# A helical minibinder against an Immunity protein 35 domain

The starting design is a 93-residue minibinder that lays its second helix across a bacterial Immunity protein 35 domain-containing protein. Nothing here comes from an assay: the structures and all effects on binding are computed predictions.

Target sequence: MNKDELRDRLIKEKISRSLYSLDGGLPDEKLCLDRENGYWFIYYSERGIKTGMINFPTENEACQYIYDQINEIIIDKTNNSRKRS

Starting binder: MTPLEFLEEVKRGFKRYVDEKLGGDEQVPKSALSAHTMYDRVKRRVKANISIVTVEDTVRMLRDNLKYIIDNRYSEARRRFMEDLLRILEELA

Computed backbone of the complex, before any changes:
Amino acid sequence: MNKDELRDRLIKEKISRSLYSLDGGLPDEKLCLDRENGYWFIYYSERGIKTGMINFPTENEACQYIYDQINEIIIDKTNNSRKRS
Amino acid sequence: MTPLEFLEEVKRGFKRYVDEKLGGDEQVPKSALSAHTMYDRVKRRVKANISIVTVEDTVRMLRDNLKYIIDNRYSEARRRFMEDLLRILEELA
């Protein structure tokens, strides 16, 4: 998927915009997608610091990764709560 | 136990904690995303060095990253969350 499709899916699925930025930068406490020098980057931004930086050569790979990461936290933790033993 | 098997136990323990803390606090999802990003970076490093990395090395990498986040004086809720994850890590180690 591309960035526009990613934005539309996150909105449709009602994922809080406080959790992510698709326009990079150094927002506080957000998972970020950015593009630099032909590479795409995913990182967590907080207090002006980027952590966990991972890069991808294509927009499609980066957009899929950030979606999968957000989705894992929202969906998987719901499933784990129902499987309590 | 292998380092990758240990990391899966850590992931399950962290997910269980996150699920238990969800209940309207906006900081929990943010803290969980931060922890997941740190966890994924550590896992990638372990996989790249799988022939030499021990479980003890893996624990040290996770501990150092969690302590870095804790020591940077984020909000009290964020710090408490990361301290709880550190406690979970130490119980599994």

At the centre, binder L33 rests against target L31, Y44 and I70. Helix 1 flanks it with salt bridges to target E72 and D76, while R78 in helix 4 pairs with target E46. Each step modifies the template, the best design so far.

## Step 1: R44E and R73M

Binder R44, in helix 2, leans on target I54, and loop residue R73 grazes target R47. With the double replacement, predicted binding is looser than the template's. No reliable pose emerges, so contacts cannot say which lost arginine matters.

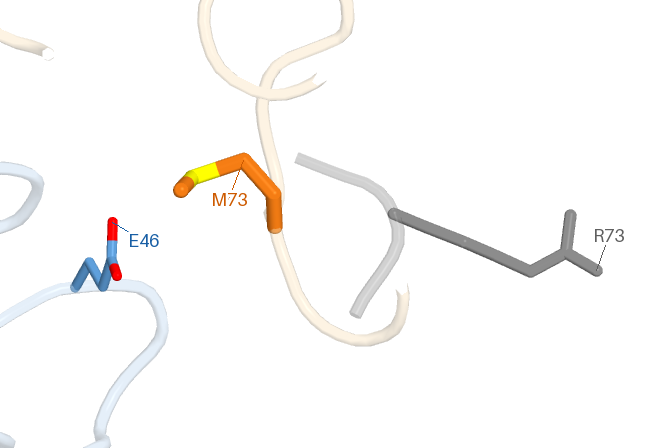
R73M overlaid on the template pose near target E46, with the old side chain gray, the new orange and target residues blue. Only one of the repeated predictions is pictured each time, with dashes for its possible hydrogen bonds; the text follows the consensus of the predictions, so the two can differ.

## Step 2: K15R and R73A

Binder K15, in helix 1, pairs with target D76, while R73 skims target R47. With K15R and R73A, the binder is expected to bind less tightly. It cannot be placed reliably, and neither replacement can be singled out.

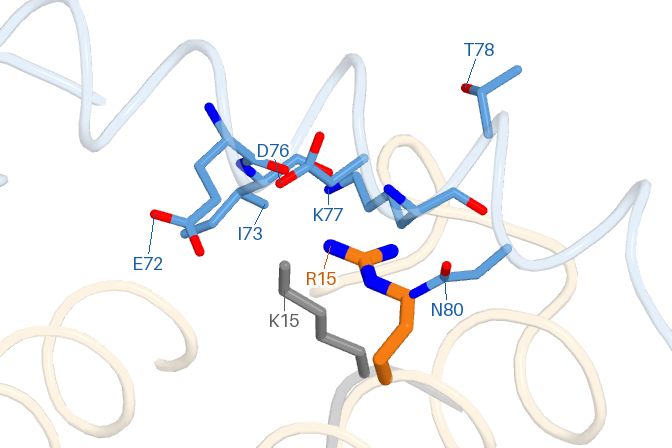
K15R overlaid on the template pose near target E72, D76 and K77.

## Step 3: L33Q and R44F

Binder L33 sits among target L31, Y44 and I70, and R44 meets target I54. Introducing L33Q and R44F is predicted to lower binding. The pose is uncertain, but burying a polar amide in a hydrophobic patch is a plausible cost.

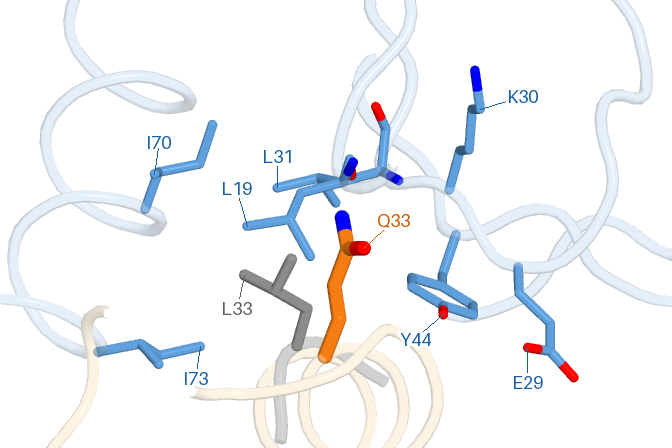
L33Q overlaid on the template pose among target L31, Y44 and I70.

## Step 4: D19W, K30I and L33Y

Besides the central L33, this changes binder D19, on target K77, and K30, on target S18, L19 and E29. Together they push predicted binding downward, leaving no dependable pose. Tyrosine may crowd the central patch, though either companion could be responsible.

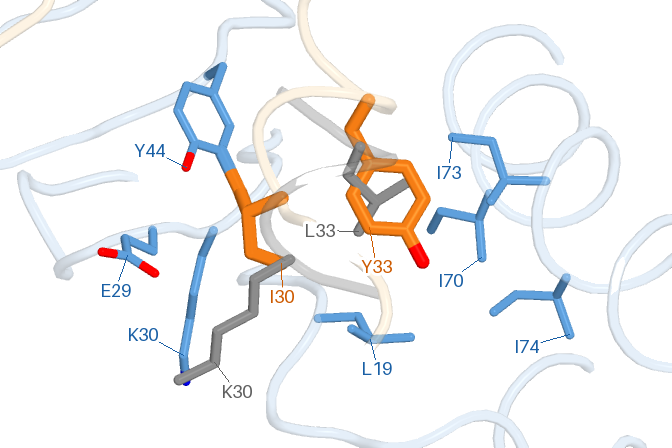
L33Y and K30I near target L19, E29, Y44 and I70.

## Step 5: R78M

Binder R78 lies against target Y44 and forms a salt bridge with target E46. Carrying R78M, the binder is expected to attach less firmly. Its placement is unresolved, but methionine cannot supply the charge, which probably explains the loss.

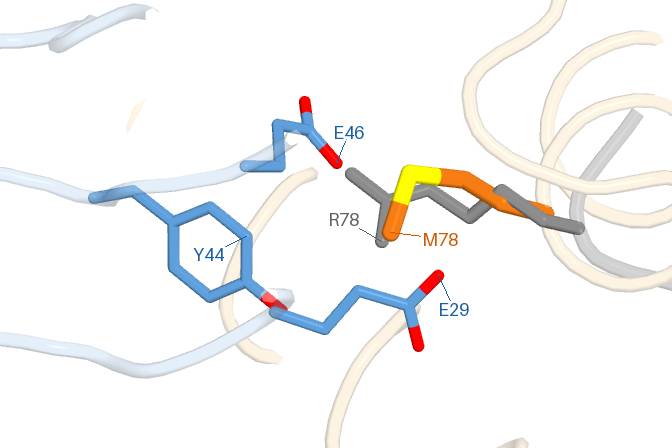
R78M overlaid on the template pose near target E29, Y44 and E46.

## Step 6: R44H and S75Y

Binder R44 contacts target I54, and loop residue S75 just reaches target R47. Following R44H and S75Y, modelled binding is weaker. There is no trustworthy pose to explain why, and the starting design remains the template.

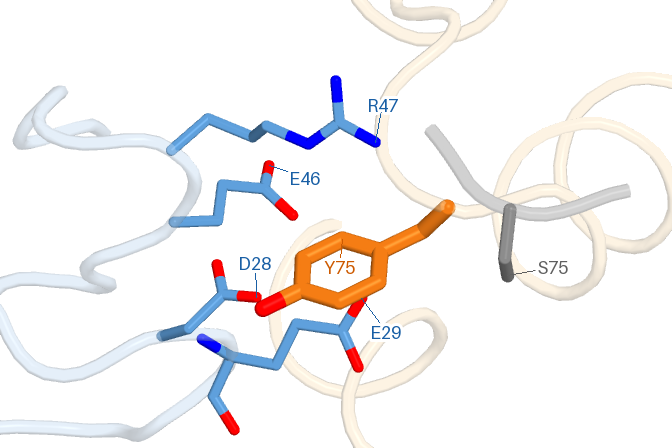
S75Y overlaid on the template pose near target D28, E46 and R47.

## Step 7: R41S

Binder R41, in helix 2, covers target G52 and hydrogen-bonds to the target M53 backbone. R41S is predicted to bind more tightly and becomes the template. Serine keeps both contacts and adds target I54, while binder T37 gains target L31 and binder R44 gains target F56. A smaller side chain probably lets the helix settle closer.

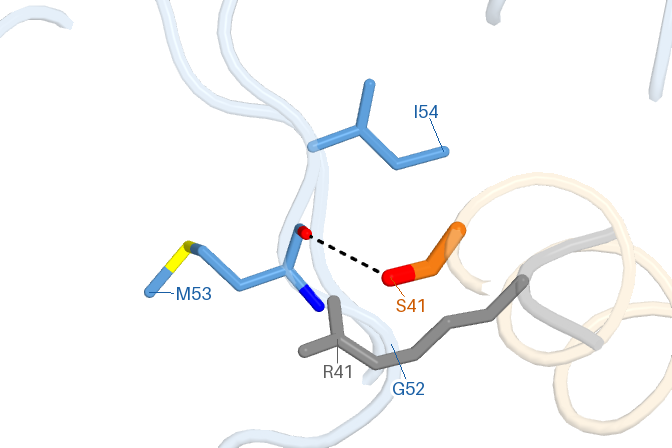
R41S beside target G52, M53 and I54.

## Step 8: D40N

Binder D40, in helix 2, hydrogen-bonds to target Y65 and Q69. With D40N, the binder is expected to bind about as tightly, so the template stands. Asparagine keeps the Q69 bond only, suggesting that the charge and the Y65 bond are dispensable.

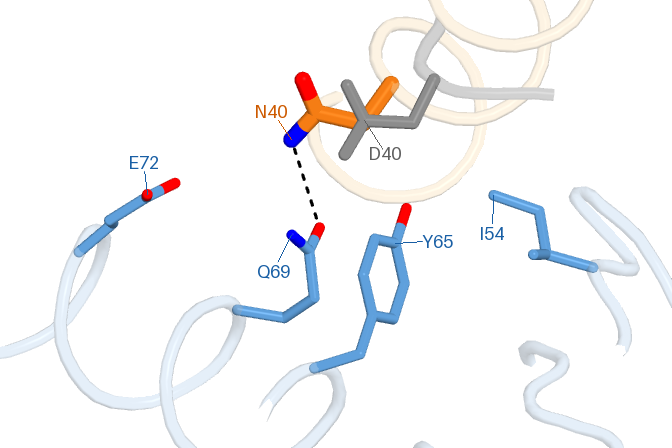
D40N beside target Y65 and Q69.

## Step 9: H36F

Binder H36, in helix 2, rests on target I73. Introducing H36F is predicted to raise binding greatly, and it is carried forward. Phenylalanine meets the same isoleucine, and binder K15 gains a salt bridge with target E72. A nonpolar ring likely suits I73 much better than a polar imidazole.

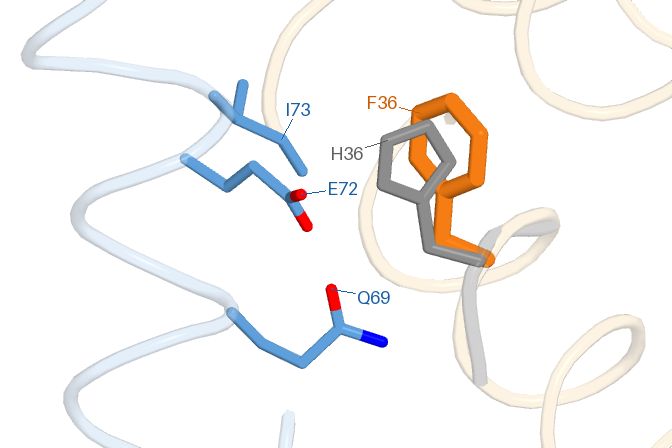
H36F beside target Q69, E72 and I73.

## Step 10: Q27H

Binder Q27, early in helix 2, hydrogen-bonds to target E29. Q27H leaves predicted binding basically where it is and is not kept. Histidine finds no lasting partner, so that bond probably contributes little.

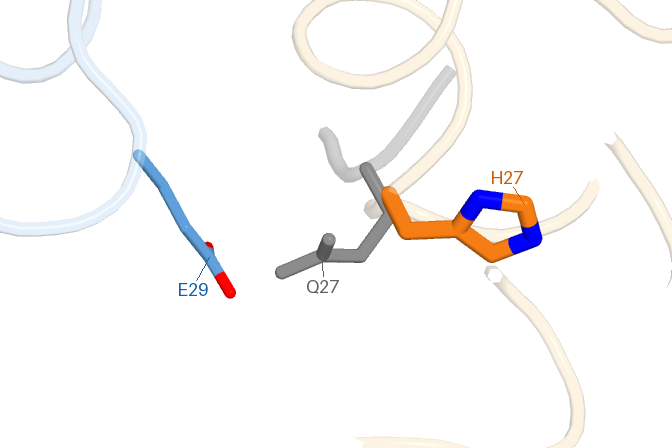
Q27H near target E29.

## Step 11: P29I and Y74S

Binder P29, in helix 2, only brushes target L19 and I73, and loop residue Y74 leans on target R47. Carrying both replacements, the binder is expected to attach more firmly and becomes the template. I29 now sits against target L19, S74 retains target R47, and binder E26 reaches target S16 and L19. Better coverage of L19 is a plausible cause, though neither replacement is tested alone.

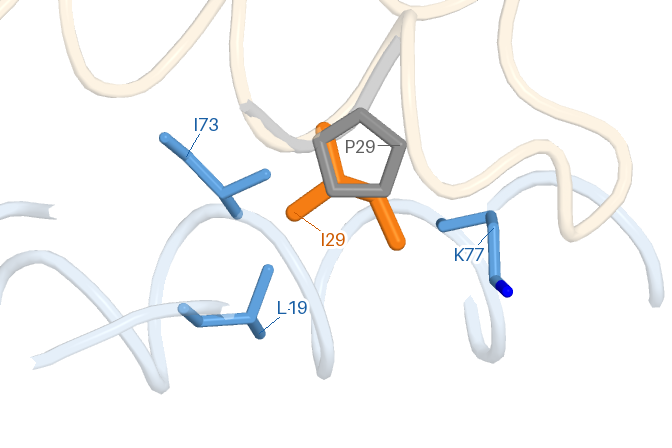
P29I near target L19, I73 and K77.

## Step 12: L33K, I69M and R78K

Binder L33 fills the hydrophobic centre, I69 in helix 3 touches target T51, and R78 pairs with target E46. Following these replacements, modelled binding is far weaker, with no reliable pose. Burying lysine's charge at position 33 is the likeliest penalty, but the others may contribute.

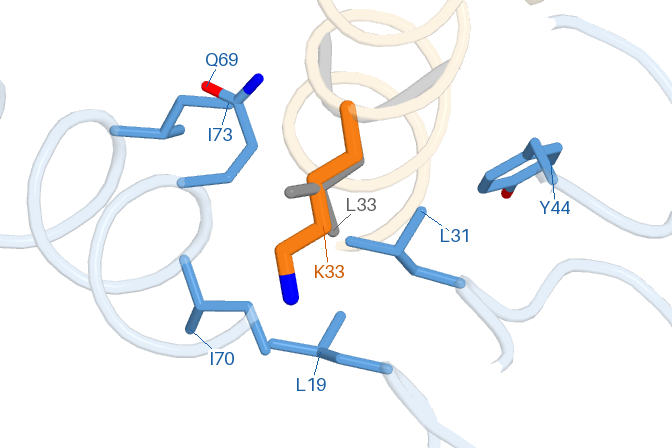
L33K overlaid on the template pose among target L19, Y44, I70 and I73.

## Step 13: S41N

Binder S41 touches target G52 and bonds to the target M53 backbone. S41N is predicted to be indistinguishable from the template, which stays. Asparagine preserves both contacts, so another compact polar residue seems to serve.

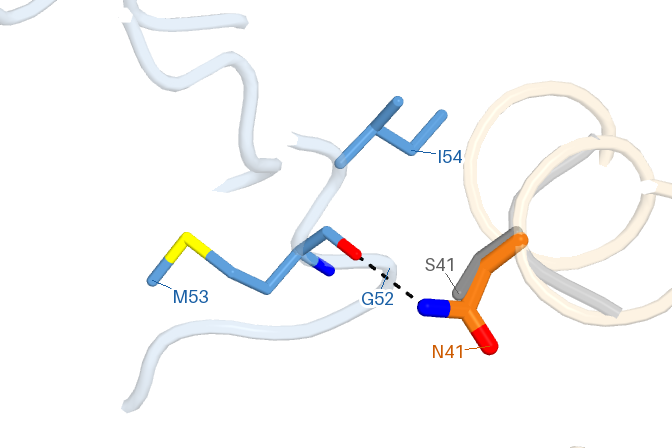
S41N beside target G52, M53 and I54.

## Step 14: G23D and K30Y

Binder loop residue G23 grazes target K77, while K30 in helix 2 lies over target S18 and L19 and pairs with target E29. With G23D and K30Y, the binder is expected to bind much less tightly. D23 makes no stable contact. Y30 bonds to target S18 but lacks the salt bridge, and binder E26 loses target S16, S18 and L19. Either the bulky ring or losing the flexible glycine could unsettle this end of the helix.

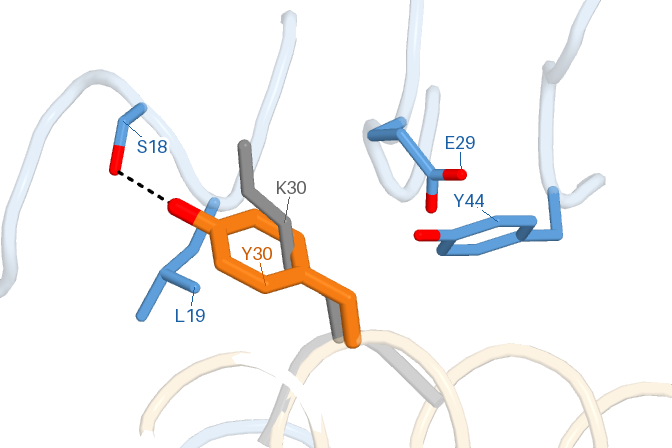
K30Y among target S18, L19, E29 and Y44.

## Step 15: G23N and D40N

Binder G23 lies at the edge of target K77, and D40 bonds to target Y65 and Q69. Introducing both asparagines is predicted to leave binding intact, and neither is kept. N23 has no steady partner and N40 retains target Q69, so both positions appear to tolerate an amide.

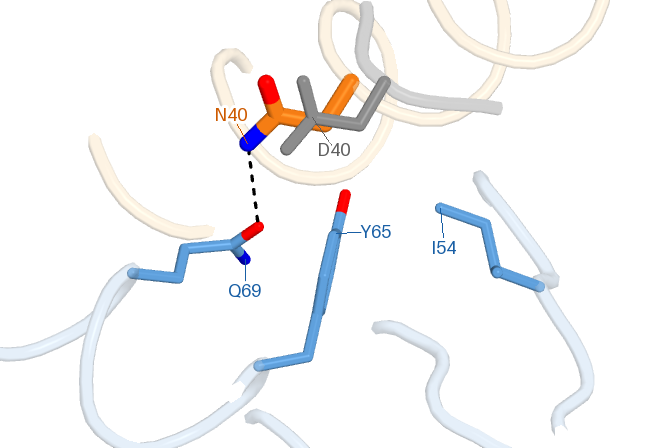
D40N near target I54, Y65 and Q69.

## Step 16: D40N, D71E and R73A

Binder D40 bonds to target Y65 and Q69, D71 in helix 3 has no steady partner, and R73 skims target R47. The trio pushes predicted binding upward and is carried forward. N40 keeps target Q69, E71 brushes target R47, and the A73 backbone hydrogen-bonds to that arginine. Since D40N alone looks neutral, a better-seated loop is a reasonable guess.

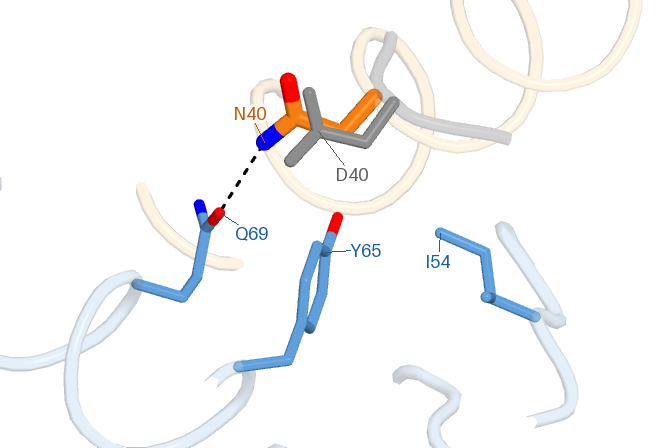
D40N with target I54, Y65 and Q69.

## Step 17: G23N, Y68F and E71K

Binder G23 now has no steady contact, Y68 in helix 3 covers target I49 and T51, and E71 grazes target R47. Carrying these replacements, the binder is expected to attach about as firmly, so the template holds. N23 and K71 stay unengaged, and F68 keeps both contacts, suggesting that the hydroxyl is unnecessary.

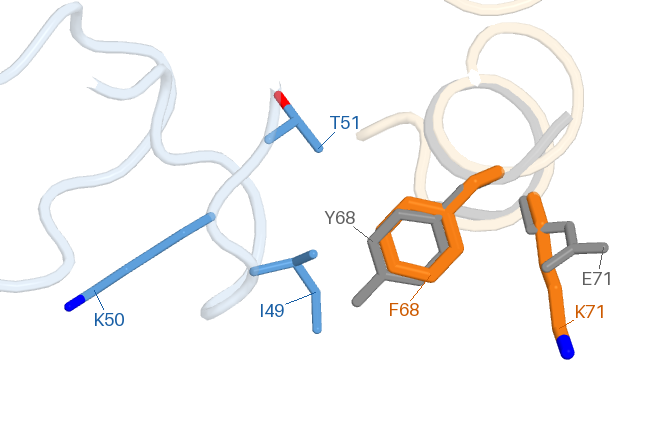
Y68F and E71K near target I49, K50 and T51.

## Step 18: R44L

Binder R44 lies along target I54 and F56 and bonds to the target N55 backbone. Following R44L, modelled binding is about as strong as before, and arginine stays. Leucine retains only I54, so the other contacts may add little.

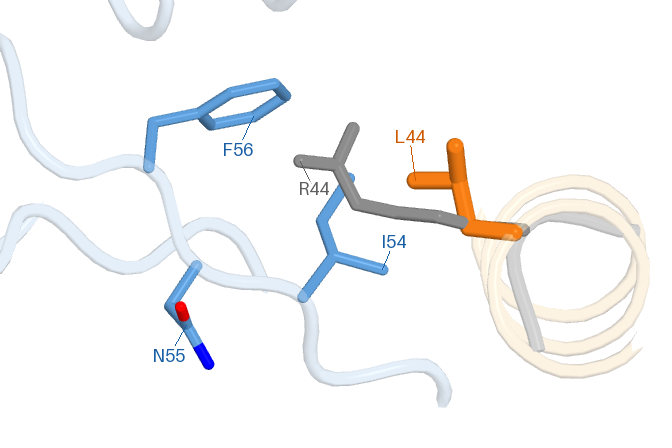
R44L beside target I54, N55 and F56.

## Step 19: K30R and S41I

Binder K30 bonds to the target S18 backbone, and S41 to that of target M53. With both replaced, predicted binding is far looser than the template's. Both bonds vanish, although R30 forms a salt bridge with target E29 and I41 still touches target G52 and I54. Charge seemingly cannot compensate for poorer fit, but either replacement could dominate.

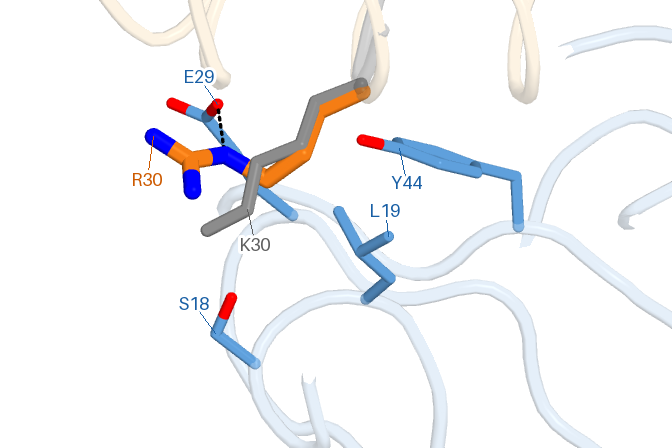
K30R among target S18, L19, E29 and Y44.

## What this target wants

The best design comes from step 16. It carries P29I, H36F, D40N, R41S, D71E, R73A and Y74S, and is predicted to bind far better than the start.

Final binder: MTPLEFLEEVKRGFKRYVDEKLGGDEQVIKSALSAFTMYNSVKRRVKANISIVTVEDTVRMLRDNLKYIIENASSEARRRFMEDLLRILEELA

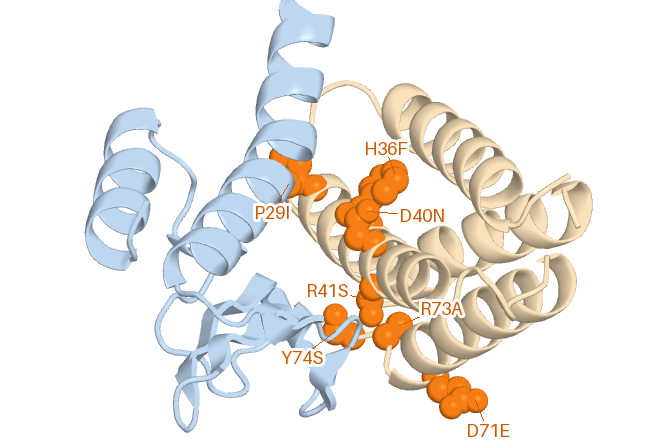
The final complex, with the target pale blue, the binder pale orange and side chains that differ from the start as orange spheres.

The predictions favor a helix that presents nonpolar side chains to target L19, Y44, I70 and I73. Phenylalanine at binder position 36 has the clearest support, alongside leucine at 33 and probably isoleucine at 29. Position 41 does best with a compact polar residue that reaches the target M53 backbone. Around this core, the predictions favor binder K30, R78 facing target E46, and perhaps small loop residues at 73 and 74. Binder positions 27, 40, 44 and 68 allow some variation.

The predictions argue against removing the charge at binder position 78 or restoring arginine at 41. Polar or charged residues at 33, substitutes for lysine at 30 and isoleucine at 41 also look worth avoiding, though that evidence comes only from combined replacements.